Mutating an antibody Fv against Gar1

A lysine next to the N-terminal methionine stood out in the modelled site on Gar1, an H/ACA RNA-protein complex protein from unclassified Candidatus Bathyarchaeota. Its positively charged side chain met aspartates from the heavy chain of the starting binder, an antibody Fv.

Target sequence, possibly one domain of the protein: MKRLQRVGHVLHLSSNRNLIVRAEGRLPKIGWKAVDENLKVVGEIFDIIGPVSSPYISIRPKTQNIESFVGKPVYVIVPSHEREKRKR

Starting design: VH: QVQLVQSGAEVKKPGSSVKVSCKASGGTFSNDDISWVRQAPGQGLEYLGYIDLSDGVANYNEKFKGRVTITADKSTSTAYMELSSLRSEDTAVYYCAREINNEEHVGTGLDVWGQGTMVTVSS VL: DVVMTQSPLSLPVTLGQPASISCRSSQSLQDPVYDLLLNWFQQRPGQSPRRLIYKVSNRDSGVPDRFSGSGSGTDFTLKISRVEAEDVGVYYCMQMQNDSETFGQGTKLEIK

Predicted structure:
């Protein structure tokens, strides 16, 4: 089954107009779909950047009016086969 | 309105294979999971596996791994379950079930069910 | 693998009285990141299963408000506040929390 995972809040836009998010938890994988809190499409995970202790997520937008996301939470849809397995 | 319509009943001999179809109507097919569940006569529900339609990746209950294959054809909005090396113990009603993923719900699990397909394995 | 154990397996109830069905998992279903994927299904005689409750406590559209779900960790409960004749059938819990999706054995609800 698919899962919804919080990534963090959008801090700002990069020079190439990607959304920059400071990671608040588990890191997403490149290519995963990013949505807002209303499940509307934001874009997809483009890159994971910055220091290992405080990583940032670059999101390639796939929608209009991307400035409106600054300060808002972003989520990813976790593919069903990417679910974290419990250790025995 | 989302509906799942399954192929008709099948009678099979031991050692053969069966392929059940599950055609979806309504909604967006490509964001969903399609799961397969069976029920032997007078018994409970048993999970077989699923296919994630967003990436085409299937996952199987370990009990059936190696005998079950789950596939999908997005152009016809149809999922398939094939069970090989049939035994009399495989006699059951086979259900498909859908996890709809849209602007309202993600990851709620098995919210729409097909009508079931009876598969009888007899010598 | 996670084992889901339902209690009771047979539940005769007088019309209008409450009913309670227990579902216990062999491992905790709590996750620090994801919602609990514990669902309840009803199967009326001769019909396909129907989802009643998703993610422990969320009632599906069209399900009467006499049905409610609760629980956490290893212990989950489906309650029917006042049983009606149409509630006859078998009730299943199901966990989808990990890659070993598992149903309980079912609880057959009958009217006395």
């Amino acid at each position: 089954m698919k899962r919804l995972q919080r990534v963090g809040h959008v801090l700002h836009l990069s020079s190439n107009r990607n959304l920059i998010v400071r990671a608040e938890g588990r890191l997403p994988k490149i290519g995963w779909k990013a949505v807002d809190e209303n499940l509307k499409v934001v874009g997809e995970i483009f890159d994971i950047i910055g220091p290992v202790s405080s990583p940032y997520i670059s999101i390639r937008p796939k929608t209009q009016n991307i400035e409106s996301f600054v300060g808002k939470p972003v989520y990813v849809i976790v593919p069903s086969h990417e679910r974290e397995k419990r250790k025995r | 309105q989302v509906q799942l319509v399954q192929s008709g009943a099948e009678v099979k001999k031991p050692g053969s294979s069966v392929k059940v179809s599950c055609k979806a109507s309504g909604g967006t097919f490509s964001n969903d999971d399609i799961s397969w569940v069976r029920q032997a006569p007078g018994q409970g529900l048993e999970y077989l596996g699923y296919i994630d339609l967003s990436d085409g990746v299937a996952n199987y209950n370990e009990k059936f791994k190696g005998r079950v294959t789950i596939t999908a054809d997005k152009s016809t909005s149809t999922a398939y379950m094939e069970l090989s090396s049939l035994r009399s113990e495989d006699t059951a009603v086979y259900y498909c079930a859908r996890e709809i993923n849209n602007e309202e719900h993600v990851g709620t699990g098995l919210d729409v069910w097909g009508q079931g397909t009876m598969v009888t394995v007899s010598s | 693998d996670v084992v889901m154990t339902q209690s009771p397996l047979s539940l005769p109830v007088t019309l209008g009285q409450p009913a309670s069905i227990s579902c216990r998992s062999s491992q905790s279903l709590q996750d620090p990141v994801y919602d609990l994927l514990l669902n309840w299904f009803q199967q009326r005689p001769g019909q396909s299963p129907r989802r009643l409750i998703y993610k422990v406590s969320n009632r599906d559209s069209g399900v009467p408000d006499r049905f409610s779900g609760s629980g956490s960790g290893t212990d989950f409960t489906l309650k029917i506040s006042r049983v009606e004749a149409e509630d006859v059938g078998v009730y299943y819990c199901m966990q989808m929390q990990n890659d070993s999706e598992t149903f309980g054995q079912g609880t057959k609800l009958e009217i006395k």

All structures and binding outcomes here were predicted in silico from a model's assessment of the interface, not measured. Binder residues carry H: or L: for the heavy or light chain and are numbered sequentially along each; residues without a prefix belong to Gar1.

At the start, H:Asp33 and H:Asp52 formed salt bridges with that lysine, Lys2, while H:Leu110 and L:Met96 lay against Met1. CDR-H2 faced Ser80 and His81, and CDR-H3 reached Leu39, Lys40 and Ile77. A script chose the mutations, and each step was made on, and compared with, the working design, meaning the best one so far.

Step 1, H:V106P in CDR-H3, was predicted to bind worse. The valine had rested against the hydrophobic Leu39 and Ile77, and the variant could not be placed reliably. Proline restricts the backbone and lacks an amide hydrogen, so it may have distorted the loop at this patch.

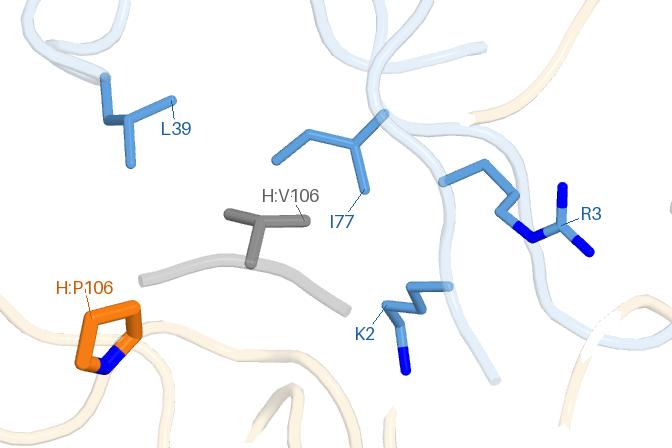
H:V106P overlaid on the earlier pose, with the old side chain gray, the new one orange, and target Lys2, Arg3, Leu39 and Ile77 blue. These views use one predicted model apiece and draw its polar contacts as dashes; the discussion ignores those that don't recur across predictions.

In step 2, H:E104K in the same loop was predicted to destabilize the complex. The glutamate had only grazed Leu39, and the variant's pose was uncertain, so the contacts did not explain the result. A positive charge may have been unwelcome near a target so rich in lysine and arginine.

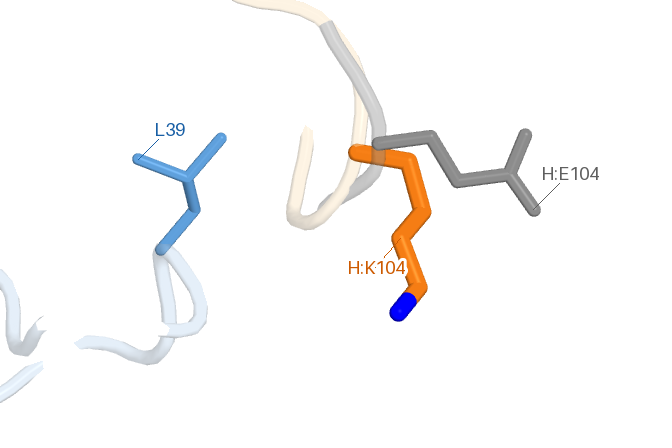
H:E104K beside target Leu39.

Step 3 introduced L:M96Q in CDR-L3, and the predicted effect was negative. The methionine had packed against Met1, with its backbone hydrogen-bonded to Arg83. No dependable pose emerged for glutamine, but its polar amide was plausibly a poorer partner for the nonpolar Met1 side chain.

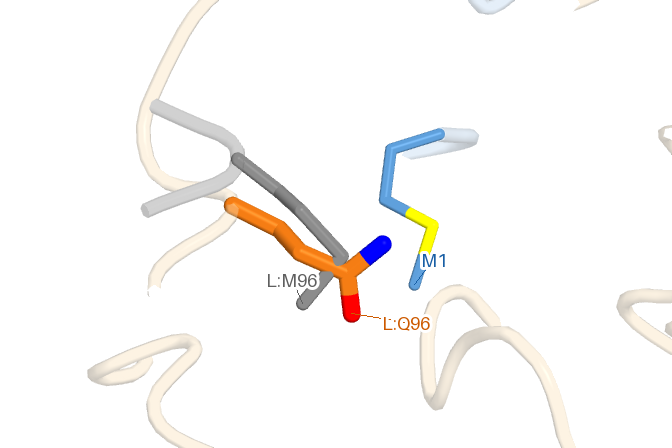
L:M96Q beside target Met1.

Step 4 combined H:D33N in CDR-H1 with L:V33A in CDR-L1 and was expected to reduce affinity. H:Asp33 had paired with Lys2 and hydrogen-bonded to Ser80, while L:Val33 had leaned on Arg26. Asparagine cannot form a salt bridge and alanine offers less packing surface, but the new contacts were unresolved and neither mutation could be blamed alone.

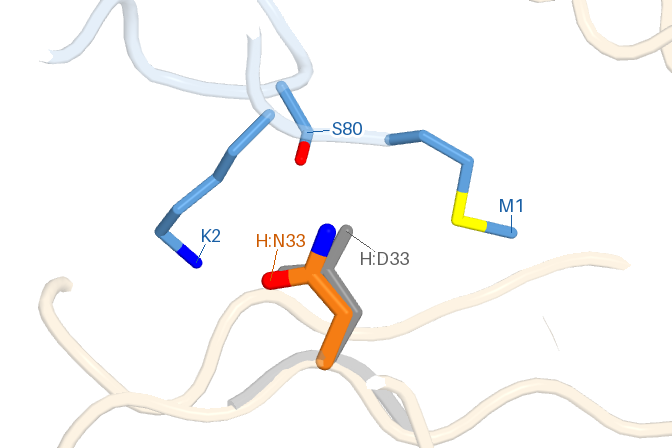
H:D33N overlaid on the earlier pose, with target Met1, Lys2 and Ser80.

With H:N31F in CDR-H1 and H:E99R in CDR-H3, step 5 was predicted to bind worse. H:Asn31 had bonded to Lys2 through its own backbone, and H:Glu99 had touched Met1 and hydrogen-bonded to the Lys2 backbone. The variant had no trustworthy pose. Arginine near the basic N-terminus may have been repelled, although the bulky phenylalanine could also have contributed.

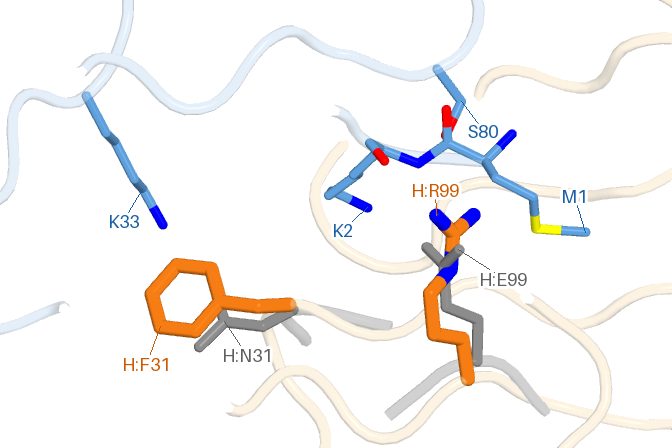
H:E99R and H:N31F overlaid on the earlier pose, with target Met1, Lys2, Lys33 and Ser80.

Step 6 paired H:E103F in CDR-H3 with L:E101D in CDR-L3 and was predicted to destabilize the complex. These glutamates had formed salt bridges with Lys40 and Arg83, respectively. Phenylalanine removed a charge and aspartate shortened the reach of the other; either might have mattered, and the variant's structure was too uncertain to say.

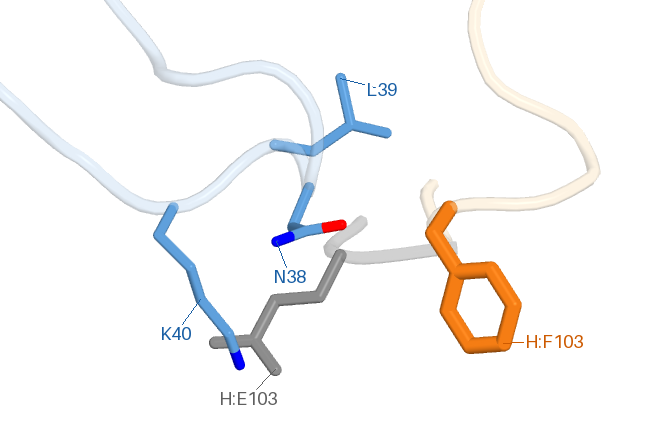
H:E103F overlaid on the earlier pose, with target Asn38, Leu39 and Lys40.

For L:V33W in step 7, the predicted effect was negative. Valine had packed against Arg26, and tryptophan could not be positioned with confidence. The indole may have been too large here. Alanine had also appeared in a losing variant, but only alongside another mutation, so a preference for medium size remained tentative.

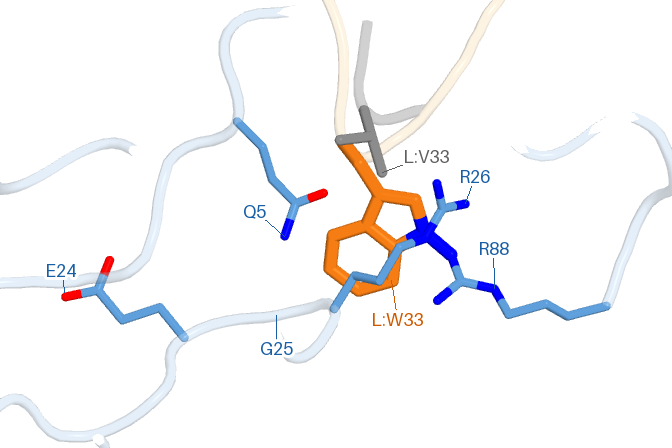
L:V33W with target Gln5, Glu24, Gly25, Arg26 and Arg88.

Step 8, H:Y50H in CDR-H2, was expected to reduce affinity. The tyrosine had lain against Ser80. The smaller, more polar histidine ring perhaps filled that space less well, though there was no reliable pose to confirm this.

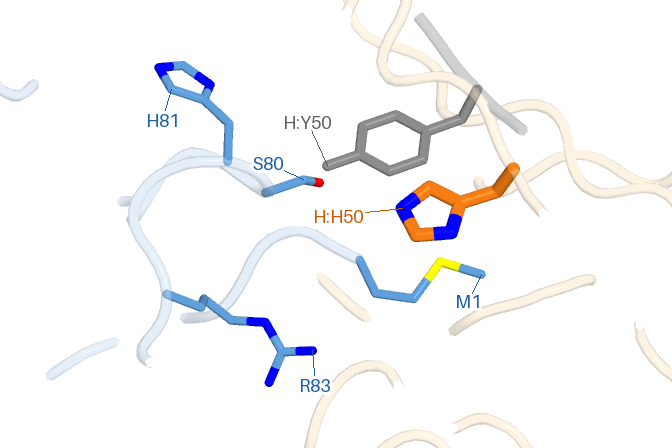
H:Y50H with target Met1, Ser80, His81 and Arg83.

In step 9, H:D55N, also in CDR-H2, was predicted to bind worse. The aspartate had hydrogen-bonded to His81, and the variant's contacts were unclear. Asparagine is similar in size and can also form hydrogen bonds, so the old contact offered no firm explanation.

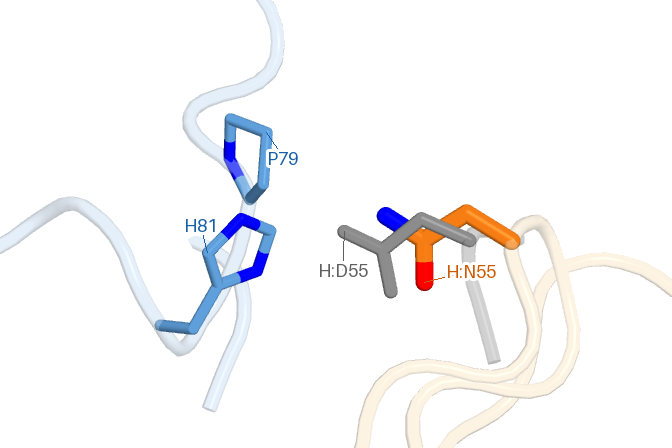
H:D55N near target Pro79 and His81.

Step 10 made H:D33I alone, which was predicted to destabilize the complex. Isoleucine could supply neither the salt bridge to Lys2 nor the side-chain hydrogen bond to Ser80, and no settled pose was found. Together with step 4, this suggested that the position needed a carboxylate.

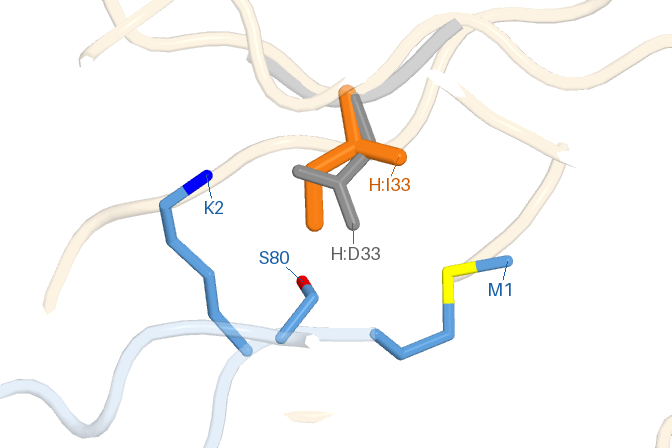
H:D33I overlaid on the earlier pose, with target Met1, Lys2 and Ser80.

Step 11, L:D31W in CDR-L1, left predicted binding about the same. The aspartate had scarcely reached Arg26, whereas tryptophan lay against Lys85 and Arg86 in a shifted pose. H:Glu104 and H:Val106 gained main-chain hydrogen bonds with Val41 and Leu39, and H:His105 met Lys40. However, H:Asp33 and H:Asp52 lost their hydrogen bonds to Ser80, and H:Glu99 left Met1. Gains and losses apparently cancelled, and the mutation was not kept.

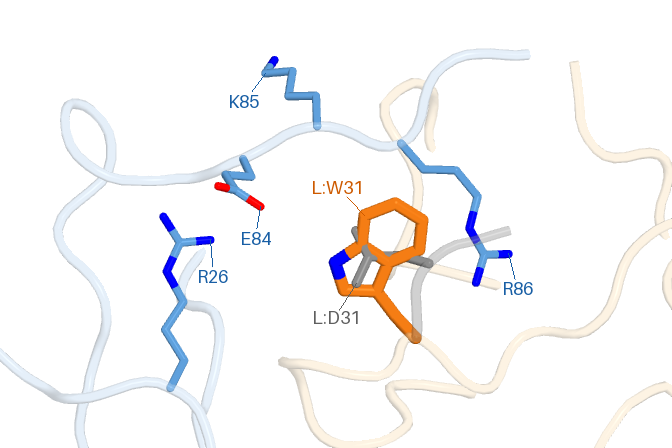
L:D31W with target Arg26, Glu84, Lys85 and Arg86.

In step 12, H:D55T had a neutral predicted effect. Threonine packed against His81 in place of the hydrogen bond, and the L:Gln97 backbone gained a bond to Arg83. Neither the charge nor the bond to His81 therefore seemed essential, which left the asparagine result unexplained. The starting sequence remained the working design.

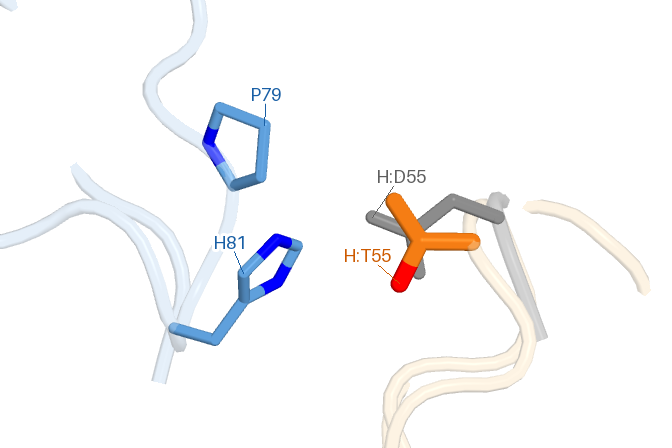
H:D55T near target Pro79 and His81.

Step 13, H:N101Y in CDR-H3, was predicted to bind better. Asparagine had touched only Lys2; tyrosine kept that contact and extended to Lys33 and Ile77. An aromatic ring suits both isoleucine and the aliphatic stems of lysines, which may explain the gain. The pose also shifted: H:Asp33 bonded to the Lys2 backbone, and H:Tyr50 packed against Met1 and bonded to its backbone. H:Asp52 lost its salt bridge with Lys2 and its bond to the Ser80 backbone, and L:Tyr34 lost its bond to Gln5. The variant became the working design.

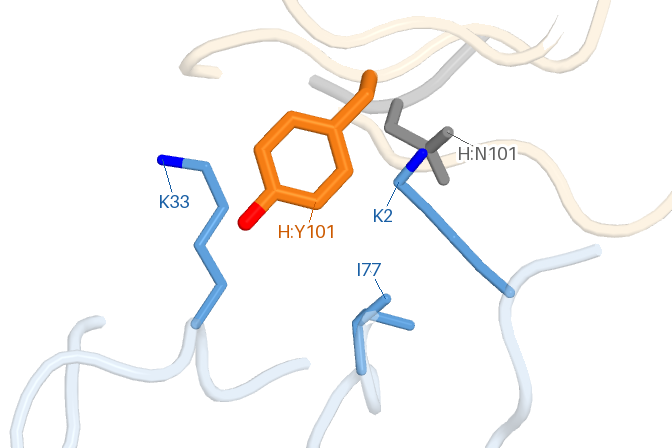
H:N101Y with target Lys2, Lys33 and Ile77, the old binder overlaid on the new pose.

With L:Q97Y in CDR-L3, step 14 was expected to leave affinity about unchanged. The glutamine's backbone had hydrogen-bonded to Arg3, which the tyrosine merely brushed. A new bond from L:Asp99 to the Arg86 backbone may have compensated. The working design kept its glutamine.

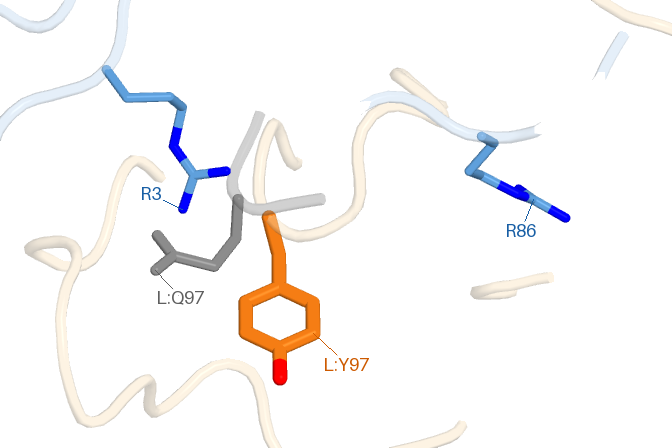
L:Q97Y with target Arg3 and Arg86.

Step 15, H:D32E in CDR-H1, was predicted to stabilize the complex. Both acids made only marginal contact with Lys2, so direct contacts did not account for the gain. Elsewhere, H:Asp33 began to pack against Met1, and L:Tyr34 exchanged its packing against Gln5 for a hydrogen bond to Arg26. The longer side chain may have acted indirectly by adjusting its loop. It joined H:N101Y in the working design.

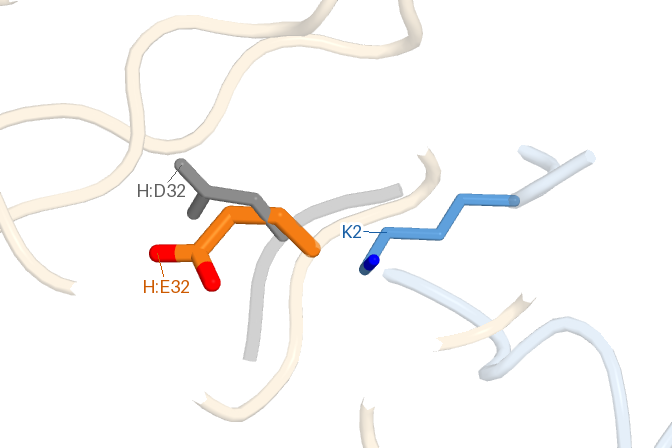
H:D32E near target Lys2.

Step 16 combined H:V57H in CDR-H2 with L:Y34L in CDR-L1 and was expected to enhance affinity. H:Val57 by then had no consistent target contact, whereas histidine lay against Ser80 and His81. L:Tyr34 had touched Arg3 and Val78 and bonded to Arg26; leucine instead met Leu4 and Tyr75. As the pose shifted, H:Asp52 regained its salt bridge with Lys2, H:Asp33 packed against that lysine, and H:Tyr50 bonded to Ser80. Hydrogen bonds were lost from H:Asn31 to Lys2, H:Asp33 to Ser80, and H:Tyr50 to Met1. A polar ring plausibly suited the serine and histidine, and leucine the hydrophobic patch, but their contributions could not be separated. Both mutations were kept.

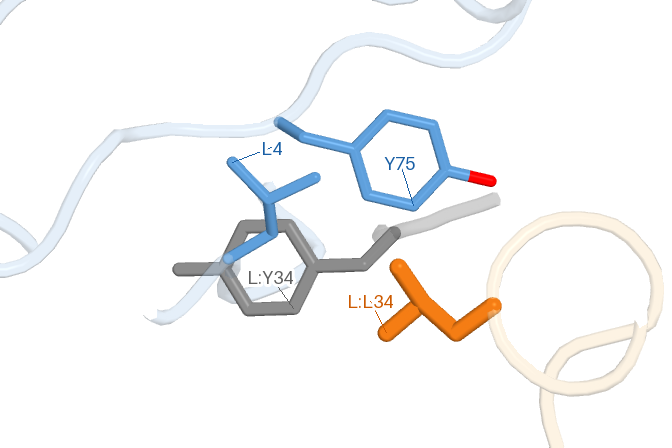
L:Y34L with target Leu4 and Tyr75, the old binder overlaid on the new pose.

The best design overall carried H:D32E, H:V57H, H:N101Y and L:Y34L. It was predicted to bind far better than the start, with a confidently modelled interface.

Final design: VH: QVQLVQSGAEVKKPGSSVKVSCKASGGTFSNEDISWVRQAPGQGLEYLGYIDLSDGHANYNEKFKGRVTITADKSTSTAYMELSSLRSEDTAVYYCAREIYNEEHVGTGLDVWGQGTMVTVSS VL: DVVMTQSPLSLPVTLGQPASISCRSSQSLQDPVLDLLLNWFQQRPGQSPRRLIYKVSNRDSGVPDRFSGSGSGTDFTLKISRVEAEDVGVYYCMQMQNDSETFGQGTKLEIK

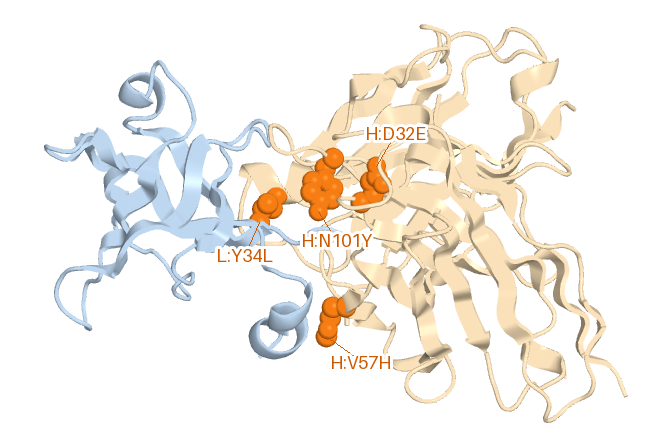
The whole final complex, with Gar1 pale blue, the binder pale orange and side chains that differ from the start as orange spheres.

The predictions favored a binder that surrounded the N-terminus of Gar1, with carboxylates at H:Asp33 and H:Asp52 for Lys2, and aromatic or nonpolar side chains at H:Tyr50, H:Leu110, L:Met94 and L:Met96 for Met1. Around this core in the final model, H:Val106 packed against Ile77, the CDR-H3 backbone paired with Leu39 and Val41, and the acids L:Asp31 and L:Glu101 met Arg6 and Arg83. H:His57 at Ser80 and His81 and L:Leu34 at Leu4 and Tyr75 were favored as a pair. H:Tyr101 and H:Glu32 each helped when introduced, although neither was among the final interface contacts.

The predictions argued against replacing H:Asp33 with an uncharged residue, putting lysine in place of H:Glu104 or proline in place of H:Val106, making L:Met96 polar, reducing H:Tyr50 to histidine, or enlarging L:Val33 to tryptophan. H:Asp55 tolerated threonine but not asparagine. Overall, they favored acidic side chains facing this target's lysines and arginines, with hydrophobic packing against Met1 and the nearby nonpolar patches.